Nanobody substitutions at the surface of a lipoyl-binding domain

The surface this nanobody covers is a stretch of strand bearing a phenylalanine and a proline, bordered by loops with several acidic residues. It belongs to a lipoyl-binding domain-containing protein from unclassified Candidatus Bipolaricaulota. All structures and binding effects described here are computed predictions, not measurements.

Target sequence: MKERKDILLPDLGEVEEVTVVGWLKRVGDLVAEGDDLVEVETEKTTFVVPAPASGRIERIAVEKGDKVRIGGLLGEIAID

Starting binder: QVQLVESGGGLVQAGGSLRLSCAASGFTHKLYILAWYRQAPGKEREWVAAIIVQTDEIKYADSVKGRFTISRDNAKNTVYLQMNSLKPEDTAVYYCYVFSVGQYWGQGTQVTVSA

Predicted complex (target, then binder):
């Protein structure tokens, strides 16, 4: 069974939720740990969520305009 | 090896000050979020202060605004929490938090504020 790694929205402090600005990758893309994956925004700032592991983007769970709470699922990476 | 080493906790009288330090080492990627959390006995861990490194935004919980200051030393990958005007309700284990392609937690340092 291949291992999977969830792409989760990290805790940003007092912010309860963010809005997805857009993905910089698509399903099927190979990524390295630390690669820029998805930009999110709050009222005052933006944050680019990095890949938590190297692998292939298997799932994108949210799209532009969606609201996501802290710890929410953004997508999944399949790890060989 | 990723390590977060906290220091600076202790016993202090109400109205006093403490400075917490968290030395971060072993990271192979940039640090994206630097924060302090705390947990009092029988309560859930709560956020205290954070630096969003990408934007240099600094945030504080309402309960500590004006009393606590978070800062960092980029050259040493060290984050600080200056705690002034301490109150008994600030008594907790304080945890360093770092986000760098993953979430990392220190083991915690006890802060006890006596009346």
């Amino acid at each position: 069974m291949k291992e999977r790694k969830d792409i989760l929205l990290p805790d940003l402090g007092e912010v309860e939720e963010v809005t997805v600005v857009g993905w910089l990758k698509r399903v099927g893309d190979l990524v390295a740990e630390g690669d820029d994956l998805v930009e999110v925004e709050t009222e005052k700032t933006t944050f680019v969520v990095p890949a938590p592991a190297s692998g292939r983007i298997e799932r994108i769970a949210v799209e532009k305009g969606d609201k996501v709470r802290i710890g929410g699922l953004l997508g999944e990476i399949a790890i060989d | 090896q990723v390590q977060l080493v906290e220091s600076g906790g202790g016993l202090v009288q109400a109205g006093g000050s403490l400075r917490l330090s968290c030395a971060a080492s072993g990271f192979t990627h940039k640090l994206y979020i630097l924060a302090w959390y705390r947990q009092a006995p029988g309560k859930e861990r709560e956020w205290v202060a954070a630096i969003i490194v990408q934007t240099d935004e600094i945030k504080y919980a309402d309960s500590v605004k004006g009393r606590f200051t978070i800062s960092r030393d980029n050259a040493k990958n060290t984050v600080y929490l200056q705690m002034n005007s301490l109150k008994p309700e600030d008594t907790a284990v304080y945890y360093c938090y770092v986000f760098s392609v993953g979430q990392y937690w220190g083991q915690g340092t006890q802060v006890t504020v006596s009346a």

Numbering runs sequentially along each chain and follows no antibody scheme. Each mutant is made from the current lead, initially the starting binder, and compared with it.

1. Q: Is my colleague right that the V101T mutant binds more poorly than the starting binder? A: No, it is predicted to bind more strongly. In CDR3, Val101 rests against target Glu33 and Pro50. Threonine keeps the Glu33 contact, adds a hydrogen bond to it and trades Pro50 for Pro52, while some packing shifts elsewhere. A hydroxyl on a similarly sized side chain probably suits the acidic neighbour. V101T is carried forward.

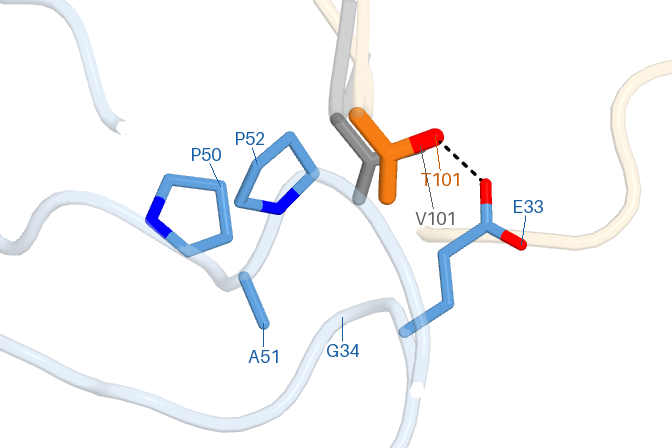
V101T, with the old side chain in gray, the new one in orange and target Glu33, Pro50 and Pro52 in blue. In every panel, a dashed line is a polar contact in that particular model; the text follows the consensus of the predictions, so the two can differ.

2. Q: Could Y32W give the binder a tighter hold on the target? A: No, a far looser hold is predicted. Tyr32 in CDR1 lies against target Phe47 and Pro50, whereas the tryptophan mutant has no reliable bound arrangement. The larger ring may not fit.

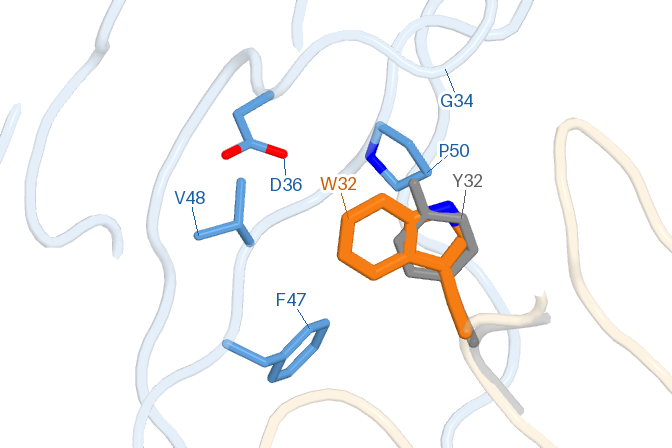
Y32W beside target Gly34, Phe47 and Pro50.

3. Q: In which direction does H29N shift affinity? A: Neither; predicted affinity is about the same. His29 in CDR1 touches target Glu33, and asparagine does so too, adding a hydrogen bond. Other contacts form, but binder Lys59 loses its bond to the backbone of target Leu12, so the changes may cancel. His29 stays.

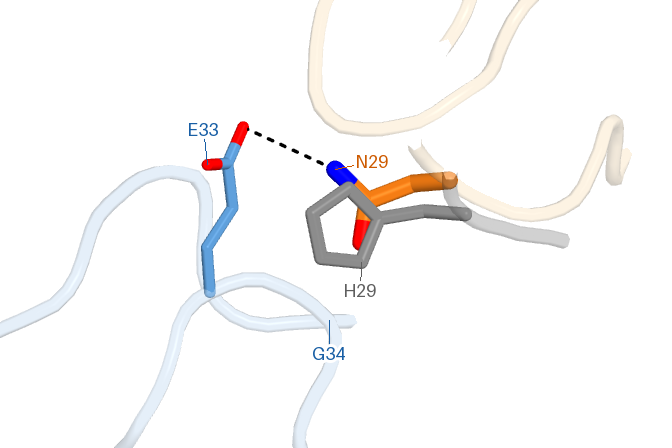
H29N beside target Glu33 and Gly34.

4. Q: If the I33F mutant were built, would it beat the current lead at binding? A: Most likely yes, by prediction. In CDR1, Ile33 contacts target Pro10 and Phe47, while phenylalanine reaches target Leu12 and Gly13. Binder Tyr37 and Tyr97 gain hydrogen bonds to the target backbone at Gly13 and Asp11 respectively, although binder Lys59 loses its own. The ring seems to seat this loop better. I33F joins V101T in the current lead.

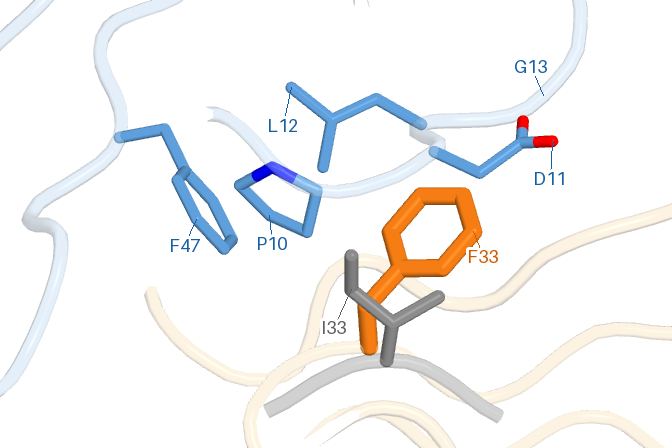
I33F with target Pro10, Asp11, Leu12, Gly13 and Phe47.

5. Q: How does F99N affect the thermodynamic favourability of binding? A: It goes down sharply in the prediction. Phe99 in CDR3 covers target Pro10, Phe47 and Pro50, and with asparagine no convincing complex emerges. A small polar amide is probably a poor partner for three nonpolar rings.

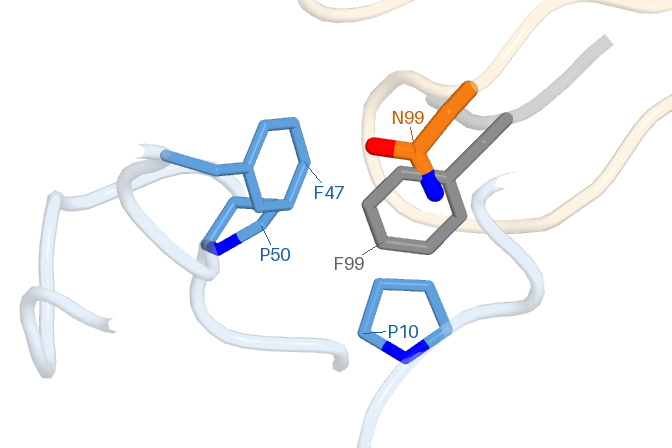
F99N among target Pro10, Phe47 and Pro50.

6. Q: Is E57N tolerated without loss of affinity? A: Yes, with predicted affinity essentially unchanged. Glu57 in CDR2 only grazes target Lys44 and Thr45, and asparagine makes no lasting contact. The charge apparently contributes little despite the nearby lysine. The current lead keeps Glu57.

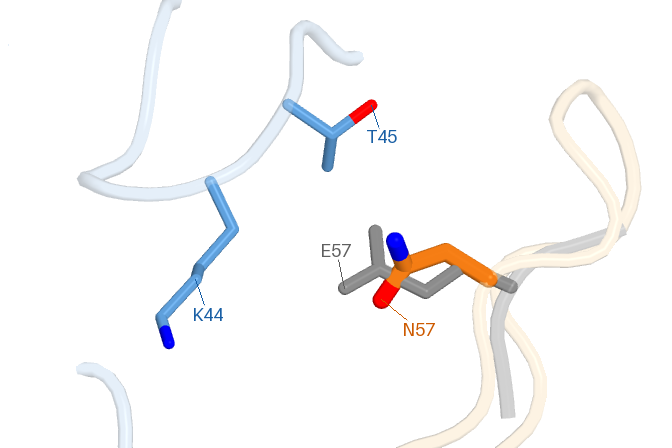
E57N near target Lys44 and Thr45.

7. Q: My colleague thinks the Y32F mutant binds more poorly than the current lead. Is that true? A: Yes, the prediction agrees. Binder Tyr32 hydrogen-bonds to the backbone of target Gly34 and presses against Phe47 and Pro50. Phenylalanine, lacking the hydroxyl, retains only the Pro50 contact. The lost packing against Phe47 may be the cost, with the hydroxyl helping to position the ring.

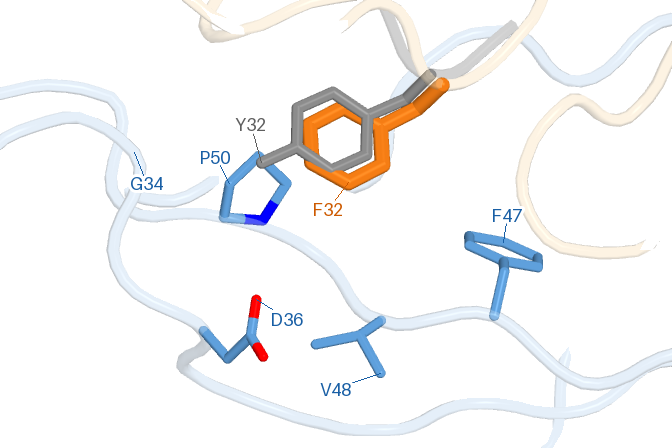
Y32F with target Gly34, Phe47 and Pro50.

8. Q: Could T101K tighten the binder's hold? A: No, the modelled hold is much looser. Binder Thr101 hydrogen-bonds to target Glu33. Lysine could in principle pair with that acid, yet the mutant cannot be placed with confidence. Its length may outweigh any benefit from its charge.

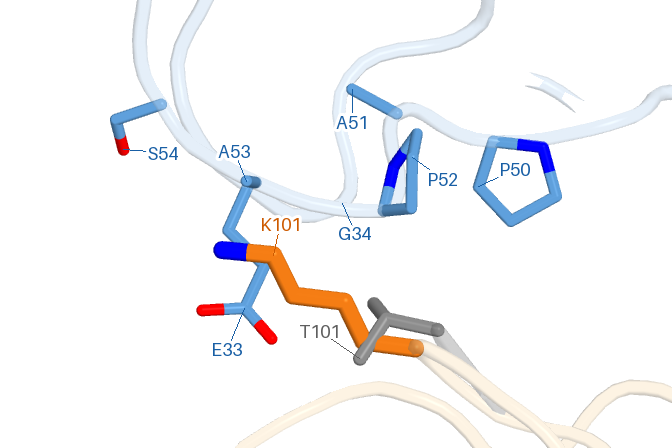
T101K laid onto the current lead's pose, near target Glu33, Pro50 and Pro52.

9. Q: Which way does Q103M move affinity? A: Neither way; expected affinity stays similar. Gln103 in CDR3 leans on target Pro10 and hydrogen-bonds to the backbone of Asp11. Methionine keeps only the packing, which suggests that the bond adds little net stability. Gln103 is retained.

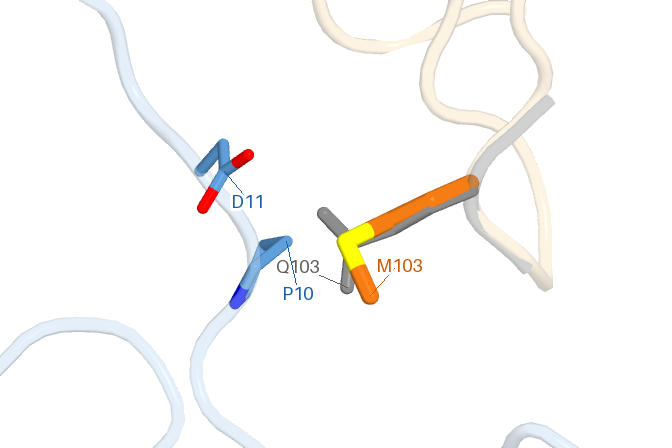
Q103M beside target Pro10 and Asp11.

10. Q: Assuming the T101E mutant were built, would it outdo the current lead? A: Probably not; it is predicted to fall far short. Binder Thr101 donates a hydrogen bond to target Glu33, while glutamate yields no dependable binding mode. Both its extra length and repulsion between the two acids are plausible causes.

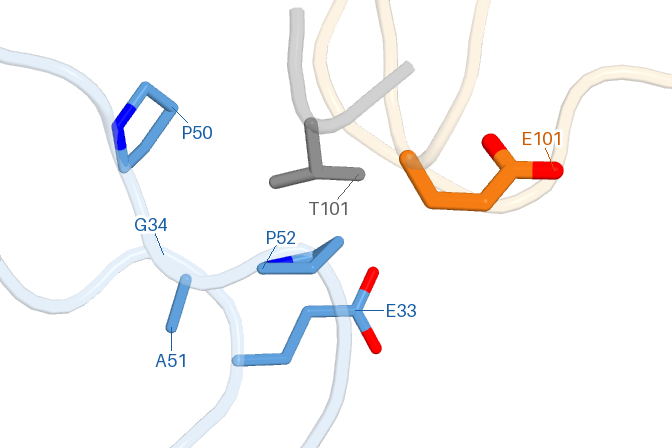
T101E near target Glu33, Pro50 and Pro52.

11. Q: What does F33G do to the favourability of binding? A: Computed favourability drops steeply. Binder Phe33 sits against target Leu12 and Gly13, whereas glycine scarcely reaches Leu12. Binder Tyr97 and Gln103 also lose their packing against that loop, and binder Tyr37 shifts its hydrogen bond from target Gly13 to Asp11. Removing the side chain probably leaves a gap and loosens neighbouring contacts.

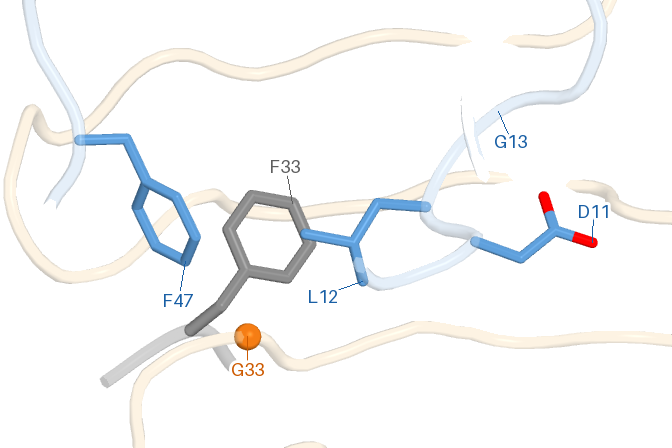
F33G with target Asp11, Leu12, Gly13 and Phe47.

12. Q: Can the binder take E57T without losing affinity? A: Yes, modelled affinity is about the same. Threonine gives up the faint contacts of binder Glu57 with target Lys44 and Thr45. As with asparagine, this suggests a peripheral position, and the substitution is not kept.

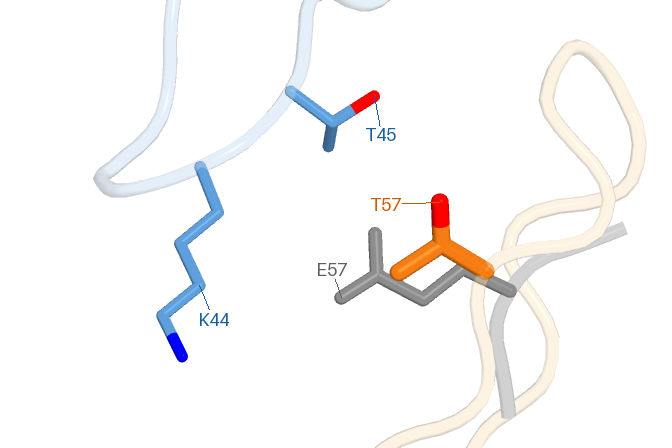
E57T near target Lys44 and Thr45.

13. Q: Does the Y32M mutant bind more poorly than the current lead, as my colleague suspects? A: No, predicted binding is comparable. Methionine loses the hydrogen bond from binder Tyr32 to target Gly34 but still touches both Phe47 and Pro50. Phenylalanine loses that bond and the Phe47 contact, so the packing appears to matter more. Tyr32 stays.

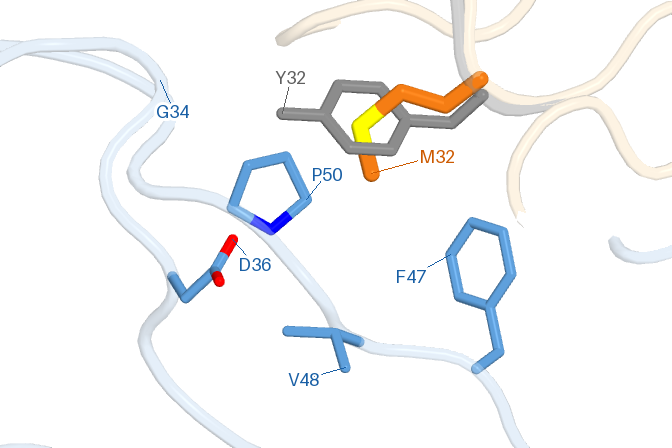
Y32M beside target Gly34, Phe47 and Pro50.

14. Q: Might Q54G give a tighter hold on the target? A: No, the hold is expected to stay similar. Gln54 in CDR2 contacts target Phe47 and Val48 and hydrogen-bonds to the Val48 backbone, while glycine has no persistent contact. The contacts do not explain why this loss costs so little. Gln54 remains.

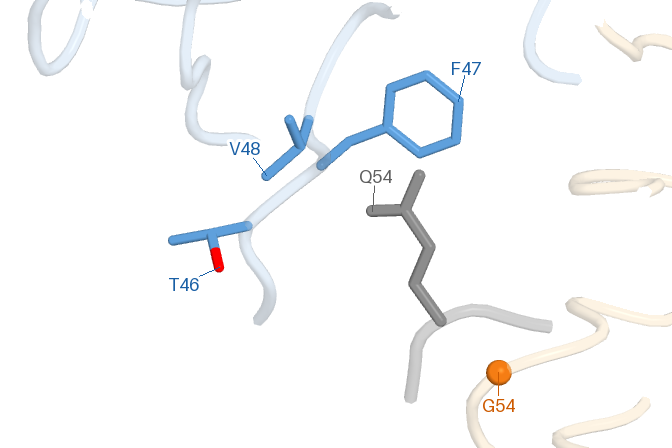
Q54G alongside target Thr46, Phe47 and Val48.

15. Q: In which direction does H29E shift affinity? A: Downward; predicted affinity falls greatly. Binder His29 lies against target Glu33, and the glutamate mutant finds no trustworthy placement. Since neutral asparagine is tolerated, repulsion between like charges is the likely reason.

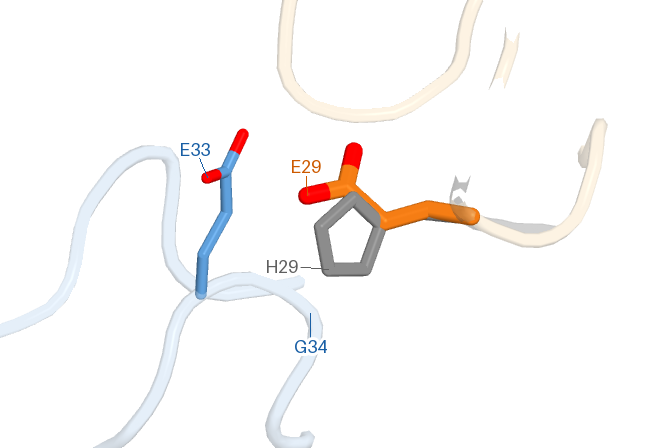
H29E laid onto the current lead's pose, beside target Glu33 and Gly34.

16. Q: Would the T101W mutant, if built, beat the current lead? A: Probably not; its computed binding is far weaker. Tryptophan replaces the small side chain that hydrogen-bonds to target Glu33, and no well-defined complex results. Basic, acidic and aromatic replacements all fare badly at binder position 101, which points to limited room.

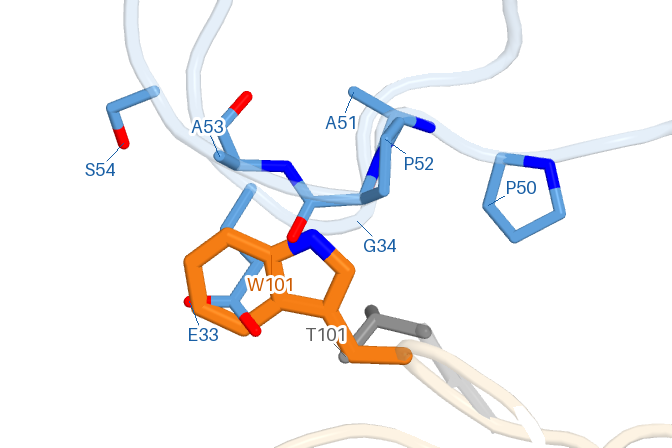
T101W laid onto the current lead's pose, near target Glu33, Pro50 and Pro52.

17. Q: How is the thermodynamic favourability of binding affected by T55V? A: It is predicted to go up. In CDR2, valine swaps the hydroxyl of Thr55 for a methyl group. Both residues merely brush target Thr45 and Thr46, so the contacts leave the gain unexplained. T55V is carried forward.

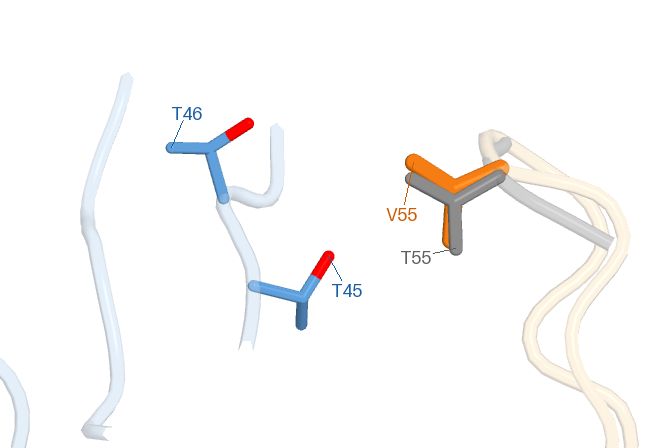
T55V beside target Thr45 and Thr46.

The best design overall is I33F/T55V/V101T. It is predicted to bind far better than the starting binder, with a confidently modelled interface.

Final sequence: QVQLVESGGGLVQAGGSLRLSCAASGFTHKLYFLAWYRQAPGKEREWVAAIIVQVDEIKYADSVKGRFTISRDNAKNTVYLQMNSLKPEDTAVYYCYVFSTGQYWGQGTQVTVSA

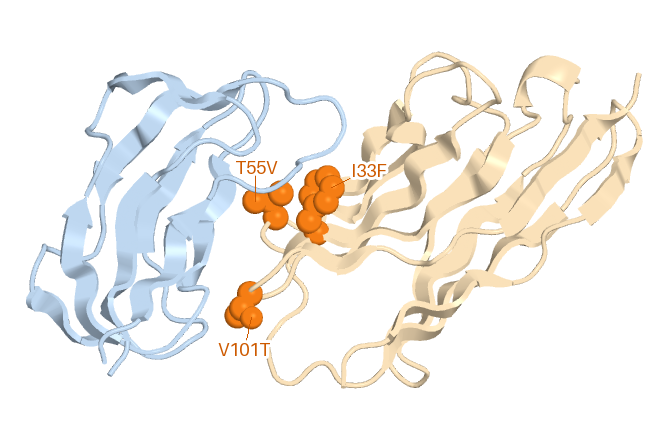
The whole final complex, with the target in pale blue, the binder in pale orange and the I33F/T55V/V101T side chains as orange spheres.

Against this target, the predictions favor nonpolar cover for Phe47 and Pro50, supplied by phenylalanine at binder position 99 and tyrosine or methionine at 32. They favor phenylalanine at binder position 33, which meets target Leu12, Gly13 and Phe47 in the final complex, while binder Tyr37 and Tyr97 hydrogen-bond to the nearby loop backbone. Beside target Glu33, they prefer a compact hydrogen-bond donor, threonine, at binder position 101 and accept histidine or asparagine at 29. Valine is favored at binder position 55, while 54, 57 and 103 tolerate the substitutions tried.

On the binder, the predictions argue against long or bulky side chains at 101, glutamate at 29 or 101, tryptophan or phenylalanine at 32, glycine at 33 and asparagine at 99.